Mutating a minibinder against peptidyl-tRNA hydrolase

The target is peptidyl-tRNA hydrolase: MKQAIVARADIGMGEGKLAAQVAHASLSAYEDTDSRTRKRWKGEGQKKVVLKANGESKLFELASKAEHEGIPHAIIRDAGHTQLEPGTVTALAIGPGDDDIIDRVTGDLSLY

The starting minibinder is: QSAVIRKMRNALRQAKGGSVDKALALANVAIEALDEEEEEEEEEEEEEVEEAYELMQKFANNDKYFEEFIAQ

Co-folded model of the target and the binder:
Amino acid sequence: MKQAIVARADIGMGEGKLAAQVAHASLSAYEDTDSRTRKRWKGEGQKKVVLKANGESKLFELASKAEHEGIPHAIIRDAGHTQLEPGTVTALAIGPGDDDIIDRVTGDLSLY
Amino acid sequence: QSAVIRKMRNALRQAKGGSVDKALALANVAIEALDEEEEEEEEEEEEEVEEAYELMQKFANNDKYFEEFIAQ
């Protein structure tokens, strides 16, 4: 089992912002995950992978795939602290879930 | 300072890799705080999850705060 967190690589997030947005996405998707799946994932070691994507549209595409597959997911938006547009999507967490199910959503994305 | 903030600082200091490794360390502490809160029926631990969210928002909104937080 694994959880995939997809972070924007095209918007220049600093180390602290990346850490916060990835952690927030991971927690939010976990909050939406049923207790049986949580127990399985934690019992197997809570594997997380951080992937990169360019463009906000890619994150919306992946979120739509996750929803179609019935997989817990969470989109994290920027609060408008920087020069990004308010509500800019910065990260998406998918799962936790079985590896092959997560891979169907994330496809060929590269590690961050 | 609360237990969750100490756990986050310690985990971030122990993370030896780059920014992804620190992100995962932070996520692990946040998830454990949520699990502890849900097991103990919302007495004092609800405050810790809110503190974790507030701290993560500070990291996201202030470029220097993250480094200063780790150095404390």
């Amino acid at each position: 089992m694994k959880q995939a967190i997809v972070a924007r690589a095209d918007i220049g997030m600093g180390e602290g912002k990346l850490a916060a947005q990835v952690a927030h996405a991971s927690l939010s998707a976990y909050e939406d995950t049923d207790s049986r799946t949580r127990k399985r994932w934690k019992g197997e070691g809570q594997k997380k992978v951080v992937l990169k994507a360019n463009g906000e549209s890619k994150l919306f595409e992946l979120a739509s795939k996750a929803e179609h597959e019935g997989i817990p997911h969470a989109i994290i938006r920027d609060a408008g602290h920087t020069q990004l547009e308010p509500g800019t999507v910065t990260a998406l967490a998918i799962g936790p879930g079985d590896d092959d199910i997560i891979d169907r959503v994330t496809g060929d994305l590269s590690l961050y | 300072q609360s237990a969750v903030i100490r756990k986050m600082r310690n985990a971030l200091r122990q993370a030896k890799g780059g920014s992804v490794d620190k992100a995962l360390a932070l996520a692990n502490v946040a998830i454990e705080a949520l699990d502890e809160e849900e097991e103990e029926e919302e007495e004092e631990e609800e405050e810790e999850v809110e503190e974790a969210y507030e701290l993560m928002q500070k990291f996201a909104n202030n470029d220097k705060y993250f480094e200063e937080f780790i150095a404390q």

All structures and binding effects described here are inferred by computation, not observed in experiments.

What happens when the starting binder takes the mutations V4I, I5A and Q57D? Its Val4 and Ile5, in helix 1, have no lasting target contact, and its Gln57, in helix 3, only grazes target Ala79.

Result: Computed binding goes up, and this variant becomes the running best. None of the new residues holds a contact, but binder Glu32 gains a hydrogen bond to target Gln46, and binder Asp63 settles against target Gly14. The benefit may be indirect.

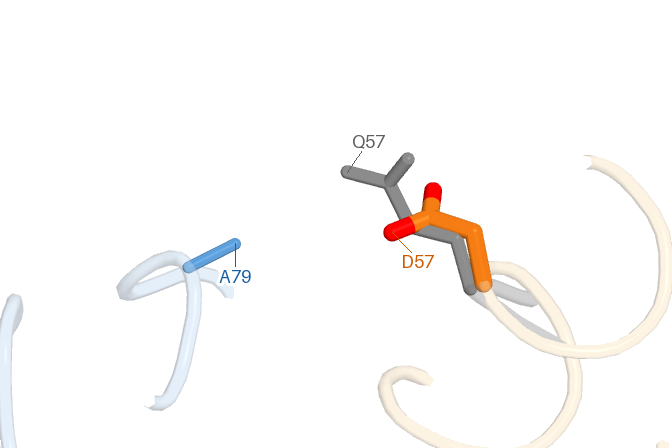
Q57D near target Ala79, with the old side chain gray, the new one orange and the target blue. In every panel, a dashed line is a polar contact in that particular model; the discussion ignores those that don't recur across predictions.

How about A23I, Y53F and M56Y together? Binder Ala23, in helix 2, sits against target Ala19 and Val22. In helix 3, binder Tyr53 lies on target His24 and Leu27 and hydrogen-bonds to Glu31, while binder Met56 touches target Ala23.

Result: The trio is predicted to destabilize the complex greatly, and no reliable binding arrangement emerges. Crowding at binder position 23 is plausible, though the three effects cannot be separated.

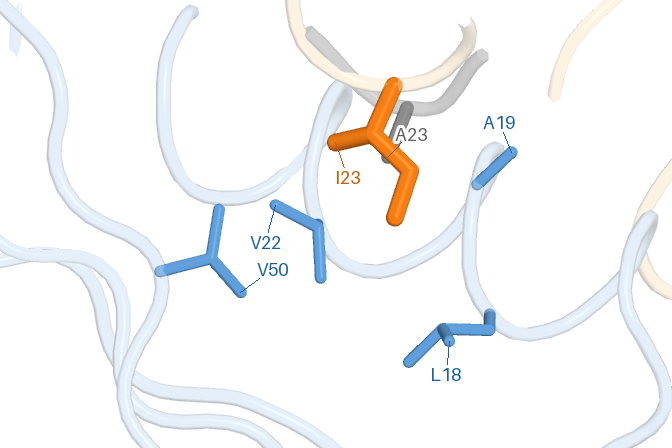
A23I among target Leu18, Ala19, Val22 and Val50.

What do L26F, A27E and I31Y do in helix 2? Binder Leu26 touches target Ala19 and Ala23, binder Ala27 meets target Ala23 and Lys48, and binder Ile31 rests on target Leu27, Tyr30 and Trp41.

Result: Computed binding falls steeply, and the binder cannot be placed with confidence. All three side chains grow, perhaps beyond what this closely fitted face can hold.

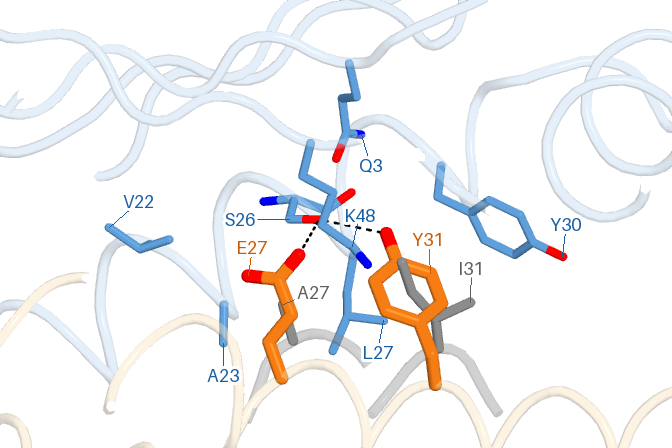
I31Y and A27E with target Ala23, Ser26, Leu27, Tyr30 and Lys48.

What does A23E do alone, replacing the binder alanine that lies against target Ala19 and Val22?

Result: It is predicted to destabilize the complex severely, leaving no dependable pose. Glutamate probably brings too much bulk, and a charge that is costly to bury, to a small nonpolar site.

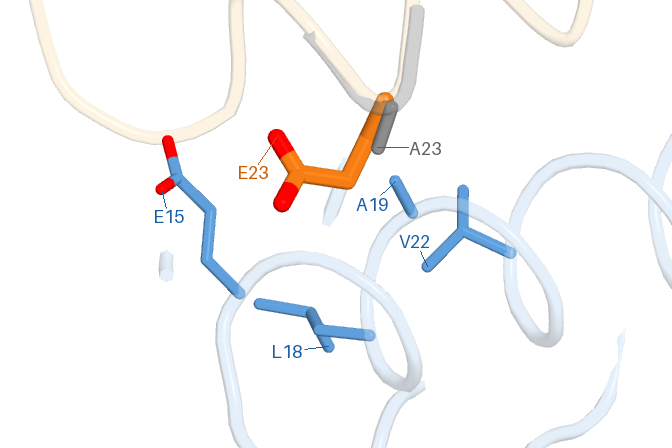
A23E beside target Glu15, Leu18, Ala19 and Val22.

And Y53K alone, where the binder's tyrosine covers target His24 and Leu27 and hydrogen-bonds to Glu31?

Result: Computed binding goes down. The lysine still touches target Leu27 and forms a salt bridge with Glu31, but leaves His24, which now hydrogen-bonds to binder Asp57. In this setting, the new polar contacts apparently do not repay the loss of the ring.

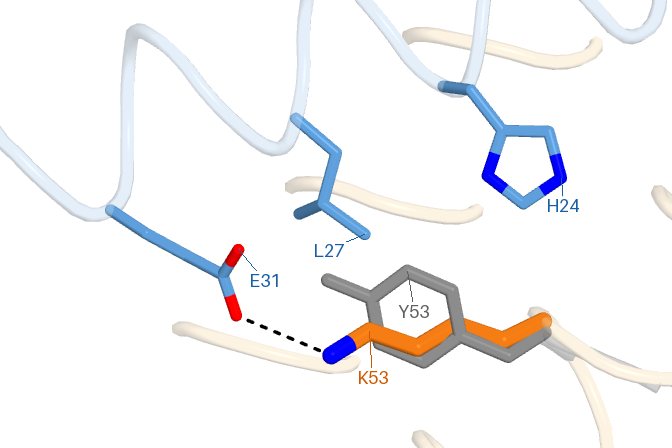
Y53K with target His24, Leu27 and Glu31.

What follows from L26K, D35I and E38W in helix 2? Binder Leu26 touches target Ala19 and Ala23. Binder Asp35 lies against target Tyr30 and Lys42, with a hydrogen bond to the first and a salt bridge to the second, and binder Glu38 pairs with target Arg38.

Result: Computed binding drops sharply, with no trustworthy placement of the binder. Removing two salt bridges and putting a charge on a nonpolar patch could each contribute.

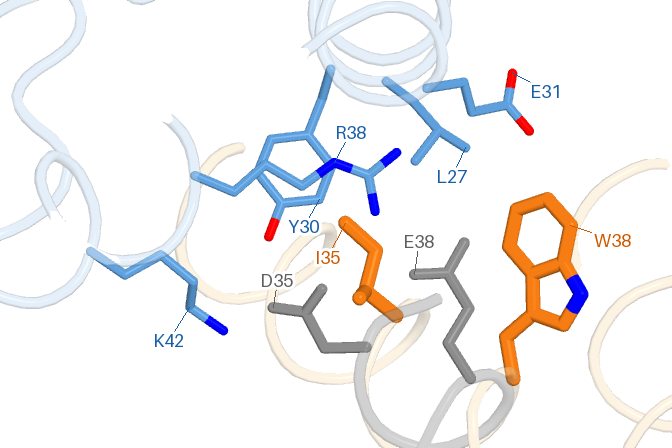
D35I and E38W, overlaid on the running best's pose, with target Tyr30, Arg38 and Lys42.

How does the binder respond to N28D, E32D and E54S? Its Asn28 hydrogen-bonds to target Lys48, and its Glu32 pairs with target Lys42 and hydrogen-bonds to Gln46. Its Glu54, in helix 3, has no stable contact.

Result: The set is predicted to destabilize the complex. Binder Asp28 and Asp32 form salt bridges with target Lys48 and Lys42, respectively, but the bond to target Gln46 disappears, as does binder Asp63's contact with target Gly14. An added salt bridge may not offset the shorter reach at position 32.

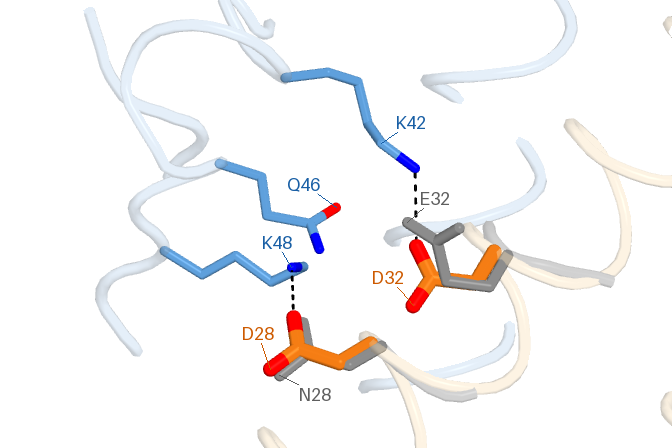
E32D and N28D with target Lys42, Gln46 and Lys48.

What about G18K, L26Y and E38K? Binder Gly18, in a loop, brushes target Glu15, binder Leu26 rests on target Ala19 and Ala23, and binder Glu38 forms a salt bridge with target Arg38.

Result: Computed binding goes down a long way. Binder Tyr26 keeps the leucine's partners and Lys18 finds none, while binder Lys38 sits close to target Arg38. Turning attraction into repulsion is a likely cost, although it is not tested alone.

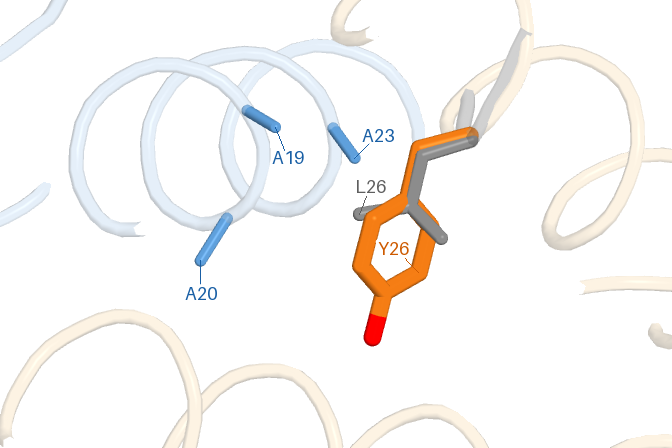
L26Y against target Ala19, Ala20 and Ala23.

Where do L34N and E41G lead? Binder Leu34, in helix 2, touches target Leu27, Tyr30 and Glu31, while binder Glu41, in a loop, has no regular partner on the target.

Result: The pair is predicted to stabilize the complex and joins the running best. Binder Asn34 touches only target Leu27, the glycine makes no lasting contact, and binder Ile31 loses target Trp41. These contacts do not explain the gain.

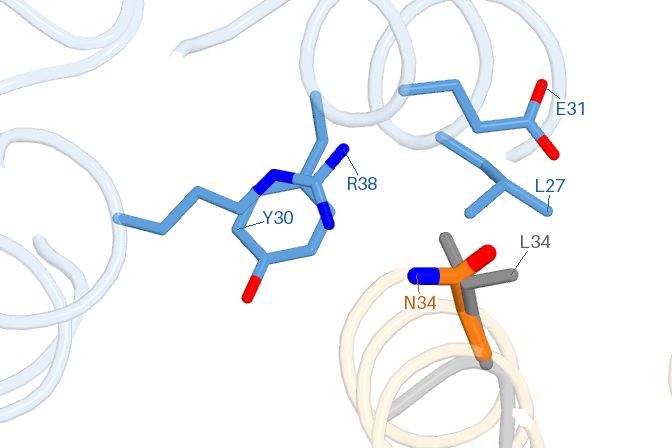
L34N with target Leu27, Tyr30, Glu31 and Arg38.

What do A60S and N61D change in helix 3? Binder Ala60 touches target Lys17 and makes a backbone hydrogen bond with it, and binder Asn61 leans on target His81.

Result: Computed binding is about level, so the running best stands. Binder Ser60 keeps the backbone bond and adds hydrogen bonds to target Lys17 and Gln21. Binder Asp61 hydrogen-bonds to target His81 but approaches the negative charge of target Asp78, so gains and costs may cancel.

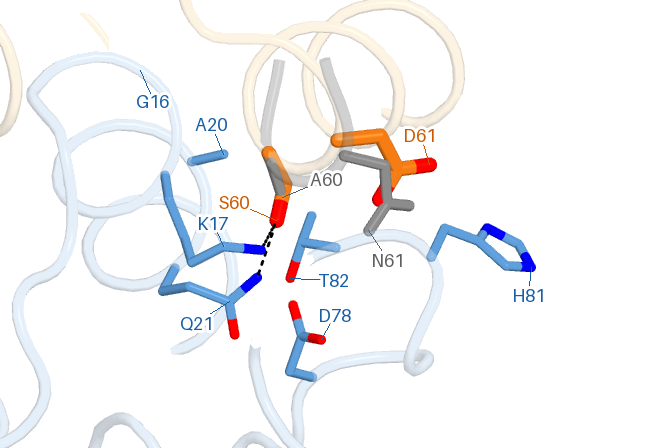
A60S and N61D with target Lys17, Gln21, Asp78 and His81.

How do A23L and I31Y fare? Binder Ala23 meets target Ala19 and Val22, and binder Ile31 now meets target Leu27 and Tyr30.

Result: They are predicted to destabilize the complex greatly. Binder Tyr31 hydrogen-bonds to target Ser26 and extends to Trp41 and Lys48, but binder Leu23 loses target Val22. Nearby, binder Val20, Lys22 and Leu24 lose packing with target Tyr112, Glu15 and Val50, respectively. The extra bulk may pry that end of helix 2 away.

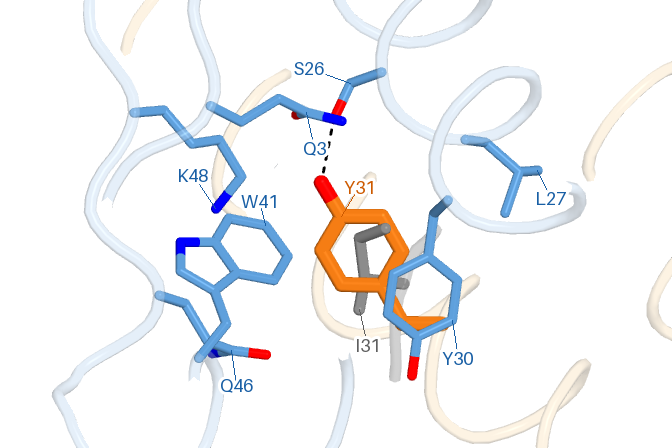
I31Y among target Ser26, Leu27, Tyr30, Trp41 and Lys48.

What comes of A27W alone, where the binder's alanine lies against target Ala23 and Lys48?

Result: Computed binding falls heavily. The tryptophan hydrogen-bonds to target Gln3 and Ser26 and also touches Ile5, Val22, Lys48 and Val49. Yet binder Leu24, Leu26 and Phe66 lose target Val50, Ala23 and Ala19, respectively. The large ring seems to make its own contacts by displacing its neighbours.

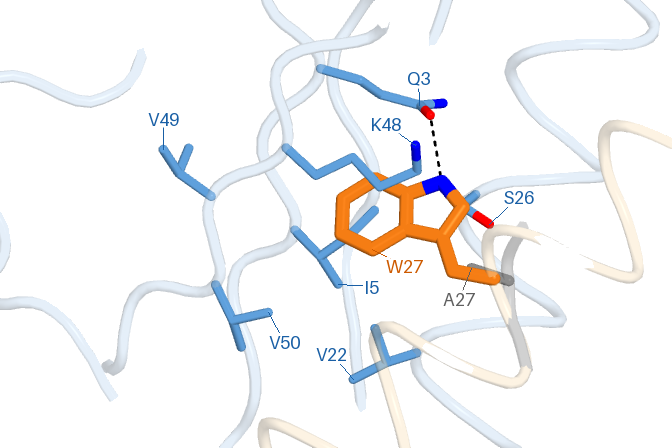
A27W with target Gln3, Ile5, Val22, Ser26 and Lys48.

What is the effect of K22Y, E32D and N61D? Binder Lys22, in helix 2, lies against target Glu15 in a salt bridge, binder Glu32 bonds with target Lys42 and Gln46, and binder Asn61 touches target His81.

Result: Computed binding hardly moves, and the mutations are not kept. Binder Tyr22 only skims the target, binder Asp32 keeps target Lys42 but not Gln46, and binder Asp61 again bonds to target His81 near Asp78. New packing, including binder Ile31 against target Trp41 and Lys42, may balance the losses.

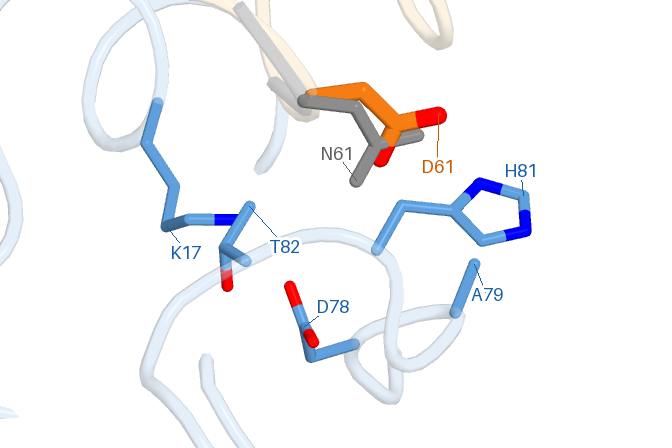
N61D near target Lys17, Asp78, His81 and Thr82.

What if the mutations are G18Y, K22N and F59V? Binder Gly18 grazes target Glu15, binder Lys22 pairs with that glutamate, and binder Phe59, in helix 3, lightly touches target Gly16, Lys17 and Ala20.

Result: This variant is predicted to destabilize the complex strongly. Binder Val59 sits against target Gly16 and Ala20, but binder Tyr18 holds no contact and Asn22 loses the salt bridge. The previous variant loses that bridge with little net effect, so replacing the flexible glycine or the large phenylalanine may matter more.

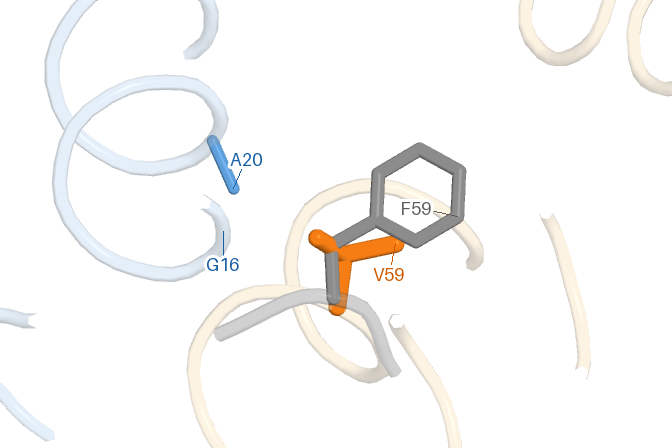
F59V beside target Gly16 and Ala20.

What does V49F do, at a helix 3 position where the binder's valine makes no consistent target contact?

Result: Computed binding rises, making this the running best. Binder Phe49 reaches target Leu27, although binder Asp35 and Ala60 lose their packing against target Lys42 and Lys17. The longer nonpolar side chain probably covers surface that valine cannot reach.

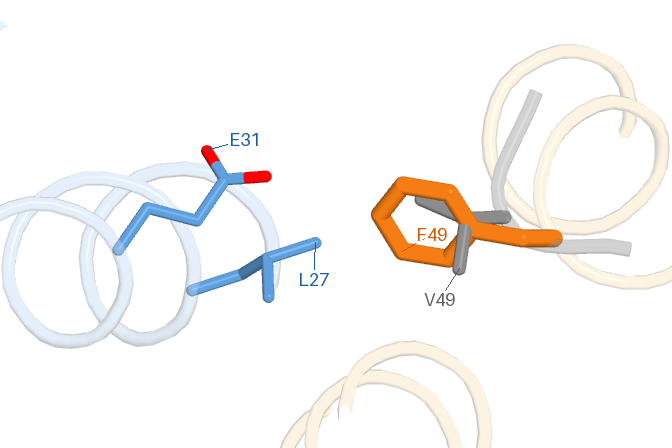
V49F with target Leu27 and Glu31.

How about N28S, which replaces the binder asparagine that hydrogen-bonds to target Lys48?

Result: Predicted stability is essentially unchanged, and the running best keeps asparagine. Serine makes a hydrogen bond to the same lysine, suggesting that either small, neutral polar side chain serves.

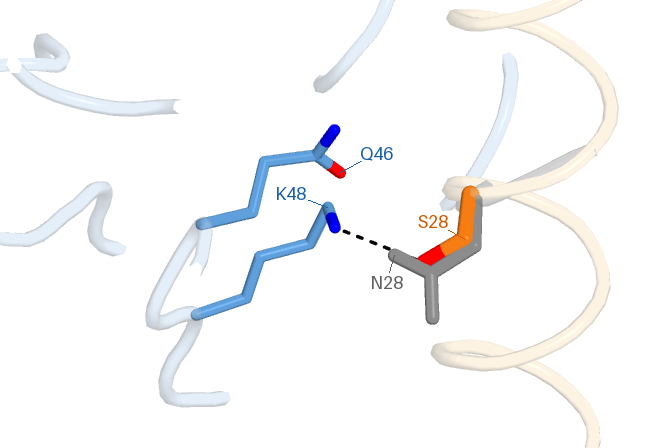
N28S near target Gln46 and Lys48.

What happens with L24I, Y53K and E67L? Binder Leu24, in helix 2, rests on target Lys48 and Val50, and binder Tyr53 on target His24 and Leu27. Binder Glu67, in helix 4, has no lasting contact.

Result: The combination is predicted to stabilize the complex and becomes the running best. Binder Ile24 keeps the leucine's partners, while binder Lys53 and Leu67 only brush target His24 and Glu15, respectively. Binder Met56 and Asp57 now engage target His24, and binder Lys22 loses target Glu15. Y53K alone lowers computed binding in the earlier setting, so perhaps binder Phe49, covering target Leu27, now makes the tyrosine dispensable. The other two mutations could equally supply the gain.

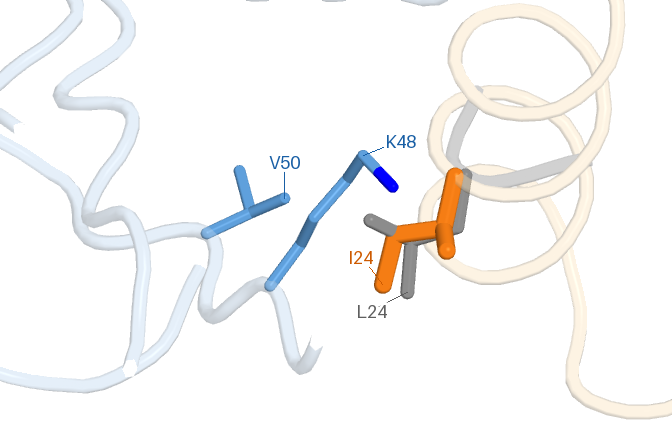
L24I against target Lys48 and Val50.

What do S19P and A60S bring? Binder Ser19, at the start of helix 2, touches target Glu15, and binder Ala60 has a backbone hydrogen bond with target Lys17.

Result: Computed binding stays about the same, and neither mutation is kept. The proline retains the contact with target Glu15, and the new serine again adds hydrogen bonds to target Lys17 and Gln21. Such bonds may do little more than replace those made with water.

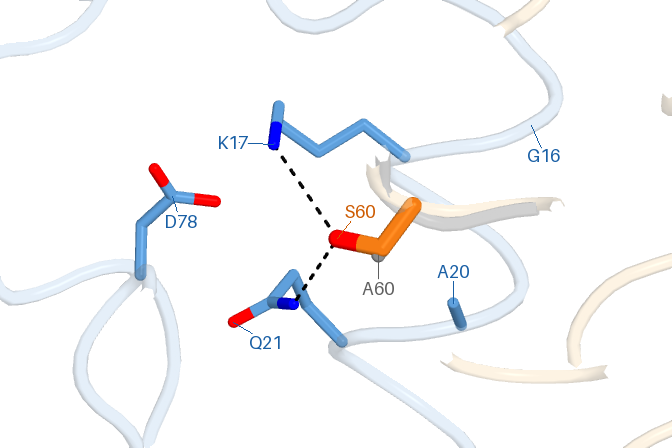
A60S with target Gly16, Lys17, Ala20, Gln21 and Asp78.

The best design overall carries V4I, I5A, L24I, L34N, E41G, V49F, Y53K, Q57D and E67L. Its interface is confidently modelled, and its computed binding is far above that of the start.

Its sequence is: QSAIARKMRNALRQAKGGSVDKAIALANVAIEANDEEEEEGEEEEEEEFEEAKELMDKFANNDKYFLEFIAQ

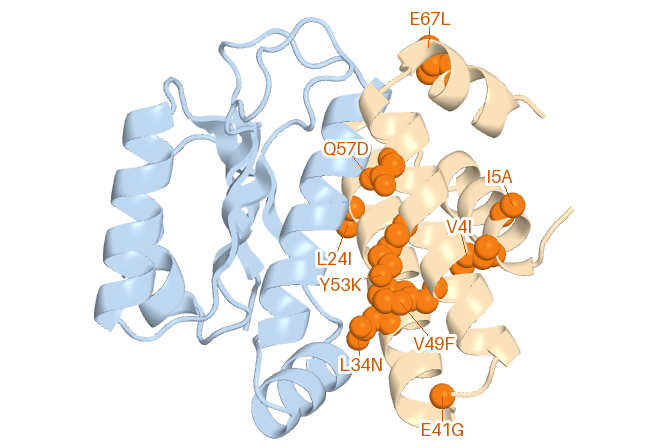
The whole final complex, with the target pale blue, the binder pale orange and side chains that differ from the start as orange spheres.

What, then, does this target want from a binder? The predictions favor a closely fitted, largely nonpolar face on helix 2. Binder Ala23 sits against target Ala19 and Val22, and binder Ala27 against target Ala23 and Lys48. Medium hydrophobic side chains surround them: binder Val20 and Ile24 on target Val50, binder Leu26 on target Ala19 and Ala23, and binder Ile31 on target Tyr30 and Trp41. From the other helices, binder Met56 covers target Ala23 and His24, and binder Phe66 lies over target Glu15, Gly16 and Ala19. Binder Phe49, reaching target Leu27, is the one gain traced to a single mutation.

Around that core, the predictions favor keeping acidic binder residues at 35 and 38, facing target Lys42 and Arg38, and asparagine or serine at 28 for target Lys48. Hydrogen bonds also link binder Asp57 to target His24, and binder Phe59, Ala60 and Asp63 to target Lys17. The salt bridge from binder position 22 appears dispensable.

The predictions argue most clearly against bulk or charge at binder positions 23 and 27 and, less directly, against a positive charge facing target Arg38. They give little reward to extra hydrogen bonds around binder positions 60 and 61, and they disfavor large side chains that win new contacts at the expense of the fit of helix 2.